# A minibinder against a Capnocytophaga LytTR family regulator

The starting design is an 88-residue helical minibinder that rests its first, second and fourth helices against a LytTR family transcriptional regulator from Capnocytophaga. All structures and outcomes here are computed, not measured.

Target sequence: MGACKEQWAAFVWAYAQNYHAQQQGFERLSIRTAEGIELIPLASILYLQSDKGYTTFCLESRETILISKVLKVYEALLPASQFIRCHQSYLVNARYVRKYYKEGILELTTGEHIPVAERRRELVQQWLMKSE

Starting design: SPDEPLSEKEIEDLGLALVILLAQQMSPKDIERNIERIISELQEKISQMPDPITGRDILPAATEVARGFLSPERLRAFVARARELVAD

Computed backbone of the complex, before any changes:
Amino acid sequence: MGACKEQWAAFVWAYAQNYHAQQQGFERLSIRTAEGIELIPLASILYLQSDKGYTTFCLESRETILISKVLKVYEALLPASQFIRCHQSYLVNARYVRKYYKEGILELTTGEHIPVAERRRELVQQWLMKSE
Amino acid sequence: SPDEPLSEKEIEDLGLALVILLAQQMSPKDIERNIERIISELQEKISQMPDPITGRDILPAATEVARGFLSPERLRAFVARARELVAD
Repeated sequence: MGACKEQWAAFVWAYAQNYHAQQQGFERLSIRTAEGIELIPLASILYLQSDKGYTTFCLESRETILISKVLKVYEALLPASQFIRCHQSYLVNARYVRKYYKEGILELTTGEHIPVAERRRELVQQWLMKSE
Repeated sequence: SPDEPLSEKEIEDLGLALVILLAQQMSPKDIERNIERIISELQEKISQMPDPITGRDILPAATEVARGFLSPERLRAFVARARELVAD
């Protein structure tokens, strides 16, 4: 275990503040980066993409932010009511989903095509339809 | 996959993600009061695991730590989310 207890506590404490703020309408995520602290509105996040040990936040502005944490950290941190893990490499903000193609592709309002893993297609369809 | 050997970095990140899921089941006051102990207990359990370490190894350890801090109802909610997280 390479990270010390204090580093984990700082991350979880930041989550507690975000969780509390979300219950009261908080709309931003604080992320420590190499340049400092990024305050990222949840609404500006288009999707997150993983490649090995890194996660890229892809914003609607086309700006990207690269973080050295696996996607699972942000899957846990971000509200499951707004972000859907459609693929092992993608966590998508559902507000930007325009279309789902039955071939397993999400088309975003900004034009991106995001793959949906085969084993997740039924779950994603149900999530998008919001029906039983 | 929950059976694939994890790198040291992946173990750290998965542990952090599981602590975050656990904290979702707690009030902010309970988090403040207990988070350092939760982290210490999970890190200690992981440190005792022989290589190679997988998600299948870590999930029961995280569940055992969570049992010490959550009601049975909240523990079930944690486990459901944690299983999904580890499966990928």

Binder helix 1 lays L16, V19 and I20 against a hydrophobic surface that includes target W8, F11, V12 and Y15. On either side, binder D13 and Q24 hydrogen-bond to the target backbone. Helix 2 follows the target from K5 to A16, and the binder's C-terminal end reaches target K72, E75 and a cluster of arginines. Each mutant is made from, and compared with, the best design so far, called the incumbent.

## Helix 1 and the surrounding contacts

The predicted affinity of K9L+L14A+Q24D comes out far behind the incumbent's. Binder K9 normally hydrogen-bonds to the backbone of target G53 and S68, and binder Q24 to target Y15 and the A76 backbone. Leucine has no polar side chain and aspartate may be too short, but the mutant has no reliable pose to check this against.

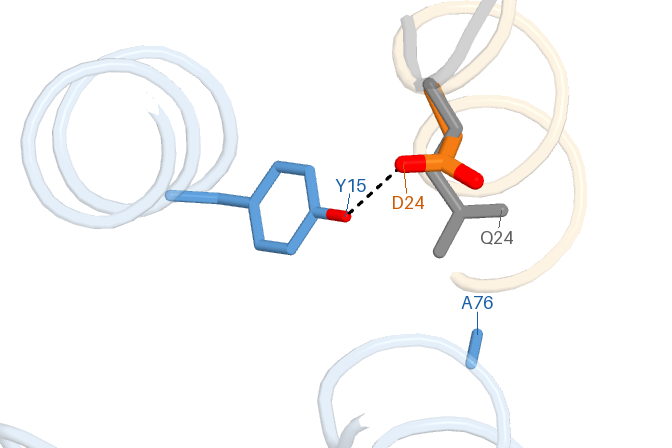
Q24D beside target Y15 and A76, with the old side chain gray, the new one orange and target residues blue. In every panel, a dashed line is a polar contact in that particular model; some don't hold up in repeat predictions, and the text doesn't count them.

The model says D13E+I20F greatly weakens the interface. Binder D13 fits against target K69, V70 and V73 and bonds to the V70 backbone, while binder I20 meets target Y15 and A76. Both replacements are larger and may crowd these sites, though the mutant cannot be placed with confidence.

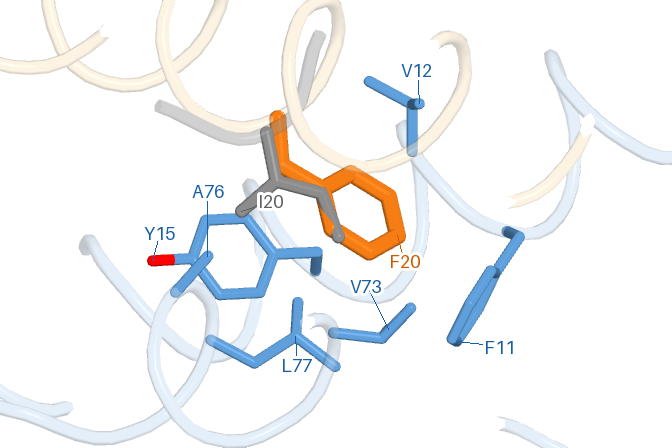
I20F among target F11, Y15, A76 and L77.

Introduced into this binder, L21N+D88S is a large predicted setback. The mutations put a polar group where binder L21 covers target A76 and remove the charge that pairs binder D88 with target R119 and R120. No dependable complex emerges, and either loss could be responsible.

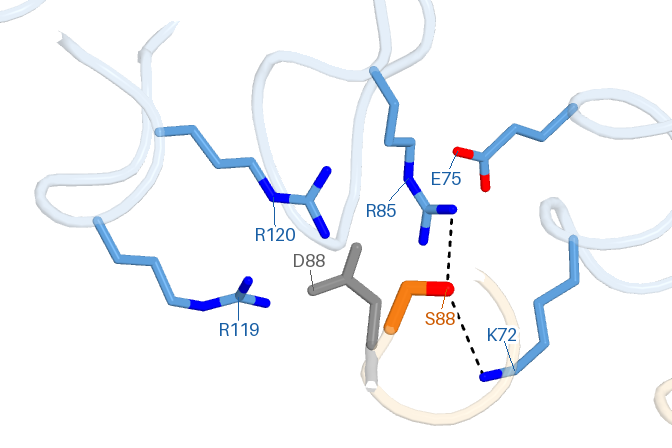
D88S near target E75, R85, R119 and R120.

Versus the incumbent, E8F+I20F+I39V is predicted to be much the weaker binder. Binder F8 lies against target M1 and binder F20 adds target L77, but the shorter V39 keeps only target W8, losing K5 and A9. Binder L16 and A17 also lose contacts, suggesting that helix 1 sits less snugly.

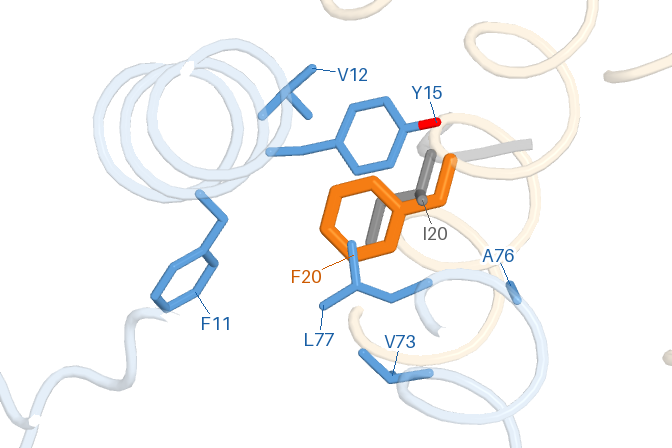
I20F with target Y15, V73, A76 and L77.

With L14M+Q24I+L42K applied, computed binding is sharply reduced. Binder L14 and L42 only graze the target, whereas isoleucine at 24 cannot reproduce glutamine's hydrogen bonds to target Y15 and A76. That loss is a plausible cause, though the pose is uncertain and K42 could also disturb the binder's fold.

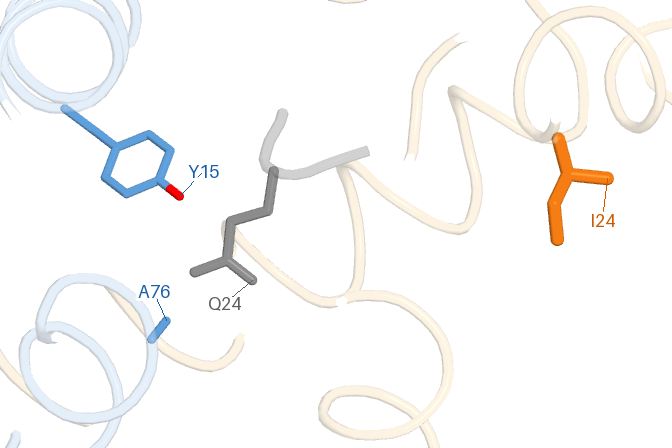
Q24I beside target Y15 and A76, with the mutant laid onto the earlier design's pose.

Set against the incumbent, L16E+L21M+Q43E falls far behind in predicted affinity. Binder L16 nestles among target W8, F11, K69 and V73, where burying a carboxylate is probably costly. Binder L21 and Q43 also touch the target, and with no trustworthy pose their share is unknown.

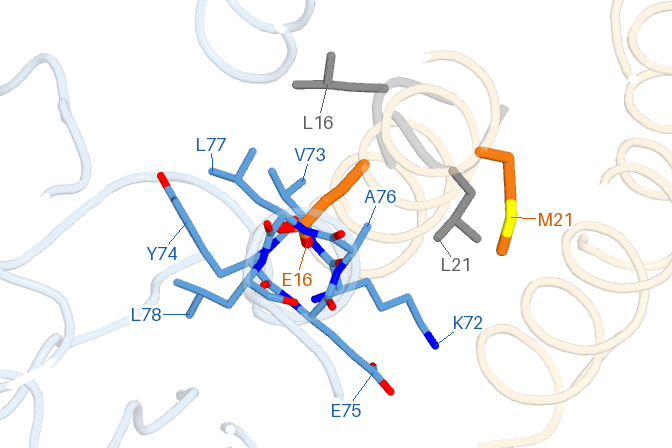
L16E and L21M near target K72, V73, A76 and L77, with the mutant laid onto the earlier design's pose.

## Helix 2 and the interface edges

The model says A23V+I35L strengthens the interface. Binder V23 rests on target V12, which alanine hardly reaches, and binder L35 spreads across target A9, V12 and W13, where isoleucine meets only V12. Fuller hydrophobic coverage seems to outweigh the loss of binder L16's contact with target V73 and binder A17's with target K72. Both mutations are carried forward in the new incumbent.

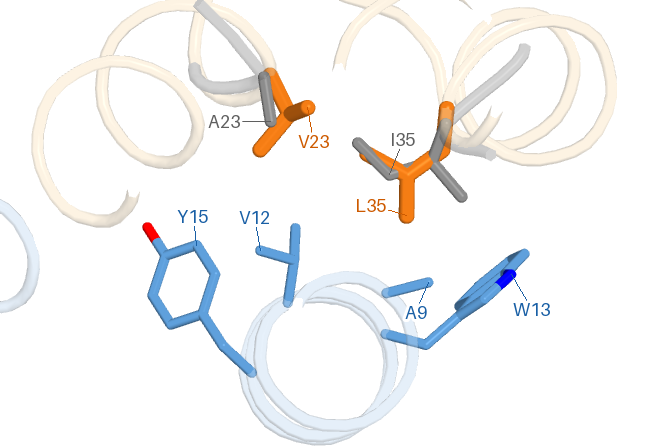
I35L and A23V with target A9, V12, W13 and Y15.

Introduced into this incumbent, E36L+S40D+L85I is roughly neutral for predicted binding. Binder L36 gains packing against target K5 and A9, position 40 trades a hydrogen bond to target K5 for a salt bridge, and binder I85 adds target A76. The extra contacts bring no clear benefit, and the mutations are not kept.

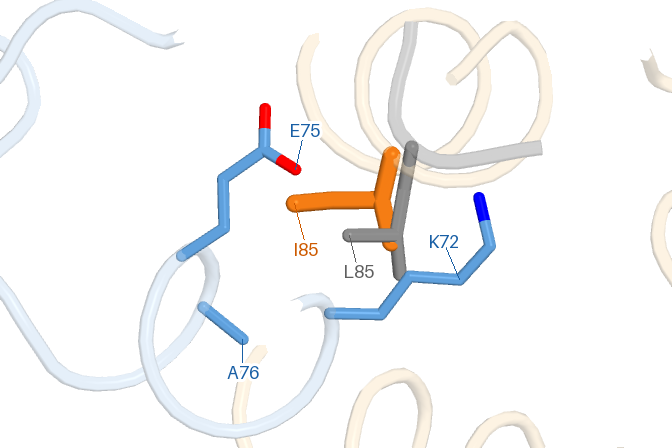
L85I beside target K72, E75 and A76.

Versus the incumbent, E32R+S47A is expected to be about as good a binder. Binder position 32 leans on target W13 with either charge, suggesting that the aliphatic part of the side chain is what counts. Position 47 makes no lasting contact before or after, and the incumbent stays.

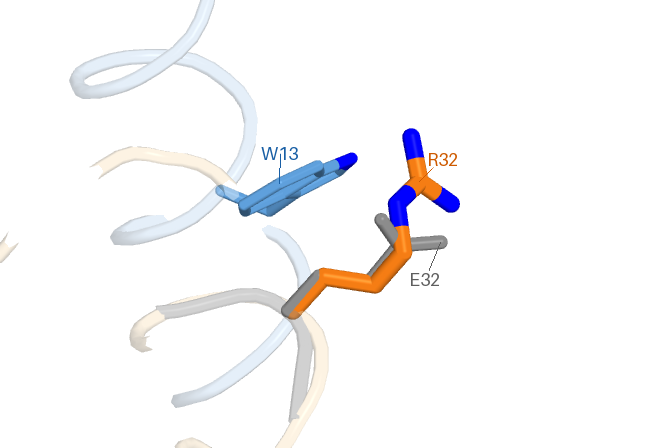
E32R beside target W13.

With E12K+V86I applied, modelled binding is more or less maintained. Binder K12 keeps the glutamate's contact with target W8 and adds target A3, while either residue at 86 only brushes target K72. This charge reversal also appears tolerable, but neither mutation is adopted.

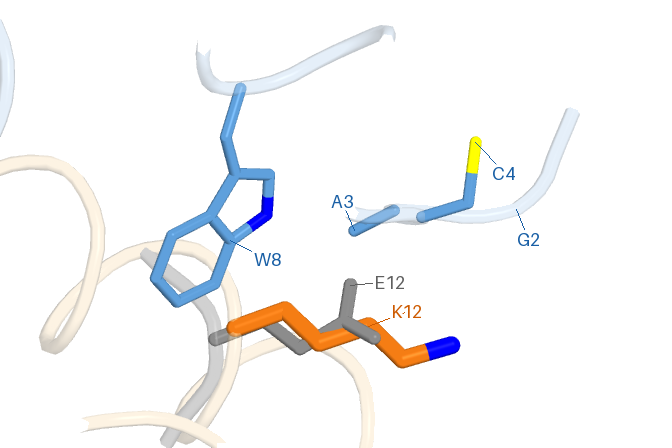
E12K with target G2, A3, C4 and W8.

The predicted affinity of E32N+I39E+R81H comes out far behind. Binder N32 still meets target W13, but H81 loses the arginine's hydrogen bond to the target E75 backbone. Binder E39 leaves target K5 and bonds to the backbone of target A9, which may not repay the cost of placing a charge against target W8.

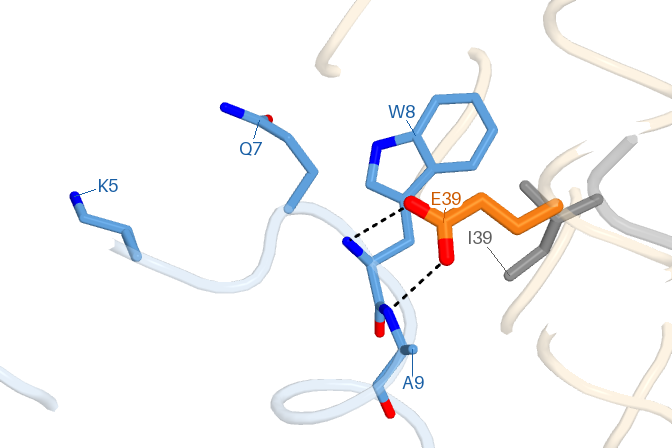
I39E among target K5, Q7, W8 and A9.

The model says D13W+P28L+E32M severely weakens the interface. Tryptophan puts a bulky ring where binder D13 bonds to the target V70 backbone, a likely source of trouble. Binder P28 on target H20 and binder E32 on target W13 change too, and the mutant finds no convincing pose.

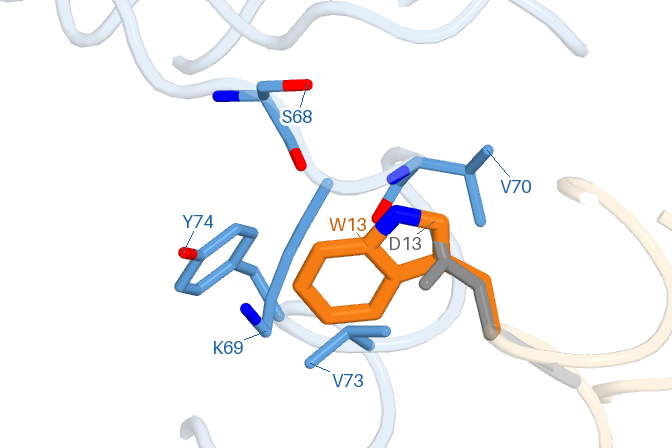
D13W near target K69, V70 and V73, with the mutant laid onto the earlier design's pose.

Introduced together, L21A+I39V are a major setback for predicted binding. Both side chains shrink: binder A21 no longer holds target A76, and binder V39 again loses target A9. Binder K9 also lets go of target G53 and S68, so the thinner packing may loosen contacts farther away.

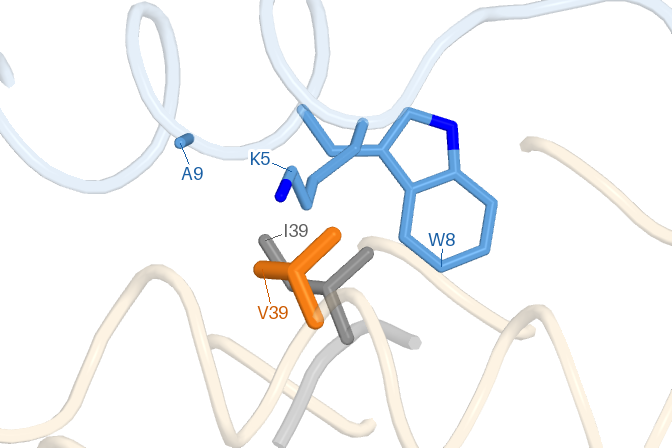
I39V with target K5, W8 and A9.

## The C-terminal end and the central face

Versus the incumbent, A17L+Q43N+D88F is predicted to bind far more weakly. Binder L17 adds target K72, but the shorter N43 loses target K5. Binder F88 gives up the salt bridge to target R119 and scarcely reaches target K72. As with D88S, removing the acid near these arginines may contribute.

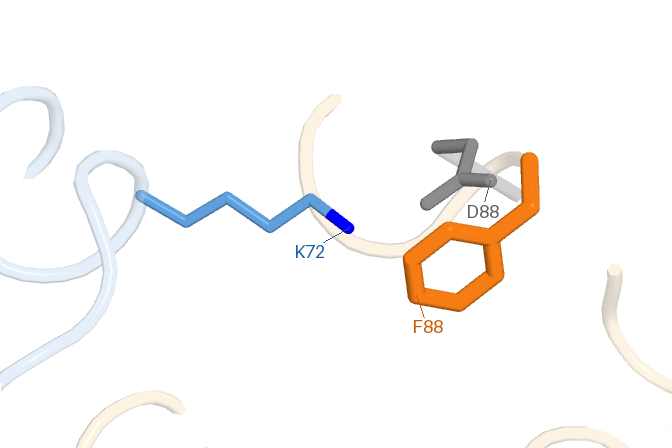
D88F near target K72, with the old binder laid onto the new pose.

With L35I+V86P+A87P applied, binding is expected to drop steeply. Returning binder position 35 to isoleucine loses target A9 and W13. Binder P86 touches target R85 and makes a backbone hydrogen bond to target K72, while binder L85 loses its own. Consecutive prolines may distort helix 4, so the reversion cannot take all the blame.

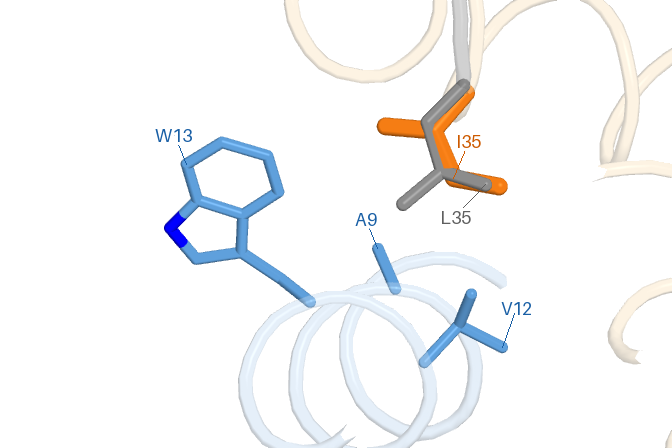
L35I with target A9, V12 and W13.

Set against the incumbent, D13Y+L14Y+A17Y trails badly in computed affinity. Binder D13 and A17 are compact residues lying against target V73, and binder L14 skims target K72. Tyrosines probably overfill this close approach, although no reliable pose shows how.

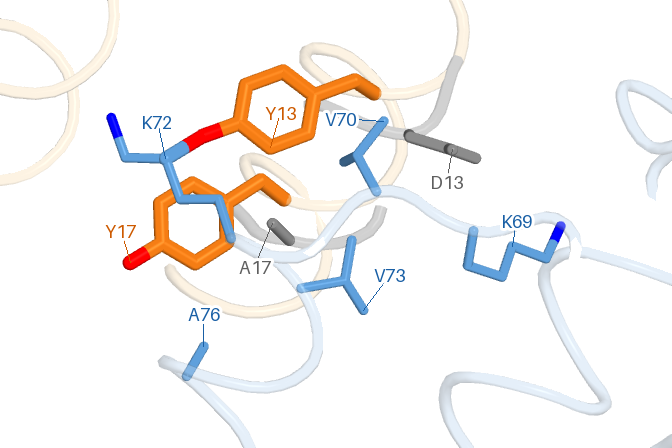
D13Y and A17Y near target K69, V70, K72 and V73.

The model says I20P+I39M greatly weakens the interface. In the incumbent, binder I20 contacts target F11, Y15, A76 and L77, and binder I39 contacts target K5, W8 and A9. Proline likely sacrifices packing and bends helix 1. The mutant's placement is uncertain, and methionine's part cannot be separated.

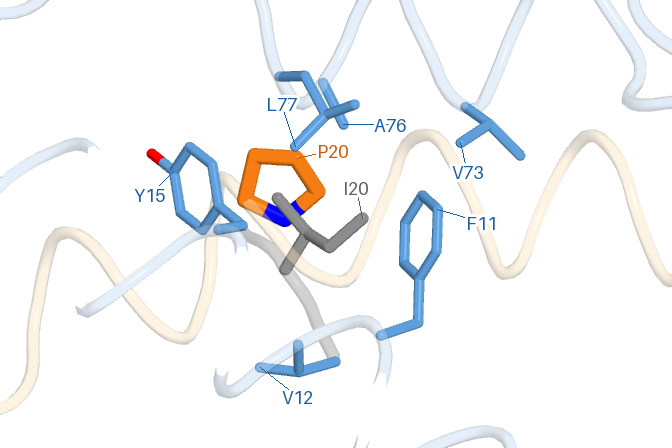
I20P among target F11, Y15, A76 and L77, with the mutant laid onto the earlier design's pose.

Introduced into the incumbent, I31V+E32R+L85I is a predicted improvement. Binder position 31 shifts from target A16 to W13, which binder R32 also touches. Binder I85 adds target A76, and the backbone of binder V86 gains a hydrogen bond to target K72, while binder A17 loses target V73. E32R and L85I each appear in neutral mutants above, so the gain may come from I31V or from the combination. All three are carried forward.

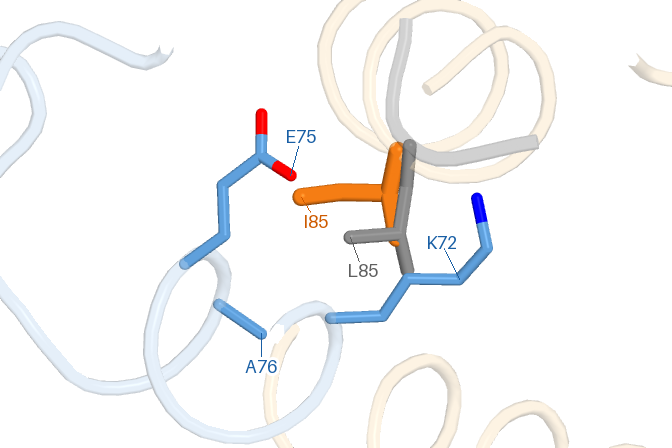
L85I against target K72, E75 and A76.

Versus this incumbent, L16W+I20W+I85Y is predicted to be a far weaker binder. Binder L16 and I20 already fit around target F11, and binder I85 lies against target K72, E75 and A76. Large aromatic rings probably exceed the space available, and the model settles on no credible complex.

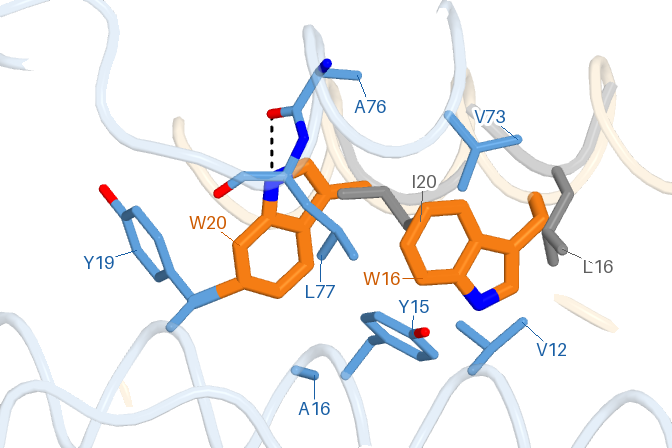
I20W and L16W near target V12, Y15, V73 and L77.

## The whole interface

The best design overall is A23V+I31V+E32R+I35L+L85I, predicted to bind far better than the start, with a confidently modelled interface.

Final design: SPDEPLSEKEIEDLGLALVILLVQQMSPKDVRRNLERIISELQEKISQMPDPITGRDILPAATEVARGFLSPERLRAFVARAREIVAD

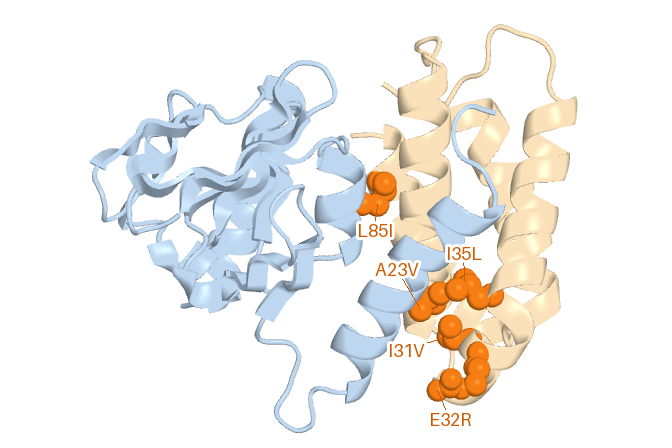
The final complex, with the target pale blue, the binder pale orange and side chains that differ from the start as orange spheres.

Because every mutant combines mutations, preferences at single positions are inferences. The predictions favor a center of medium-sized aliphatic side chains: binder L16, I20 and L21 over target W8, F11, Y15 and A76, and binder I39 against target K5, W8 and A9. They also favor covering target V12 and W13 with binder V23, V31 and L35.

Around that center, they favor keeping the polar anchors: binder K9, D13, Q24 and R81 for hydrogen bonds to the target backbone, and an acid at 88 facing the target's arginines. Leucine or isoleucine suits binder position 85, and positions 12 and 32 appear to accept either charge.

On the binder, the predictions argue against aromatic bulk at 13, 16, 17 or 20, acids at 16 or 39, shorter side chains at 21 or 39, and new prolines in the contacting helices.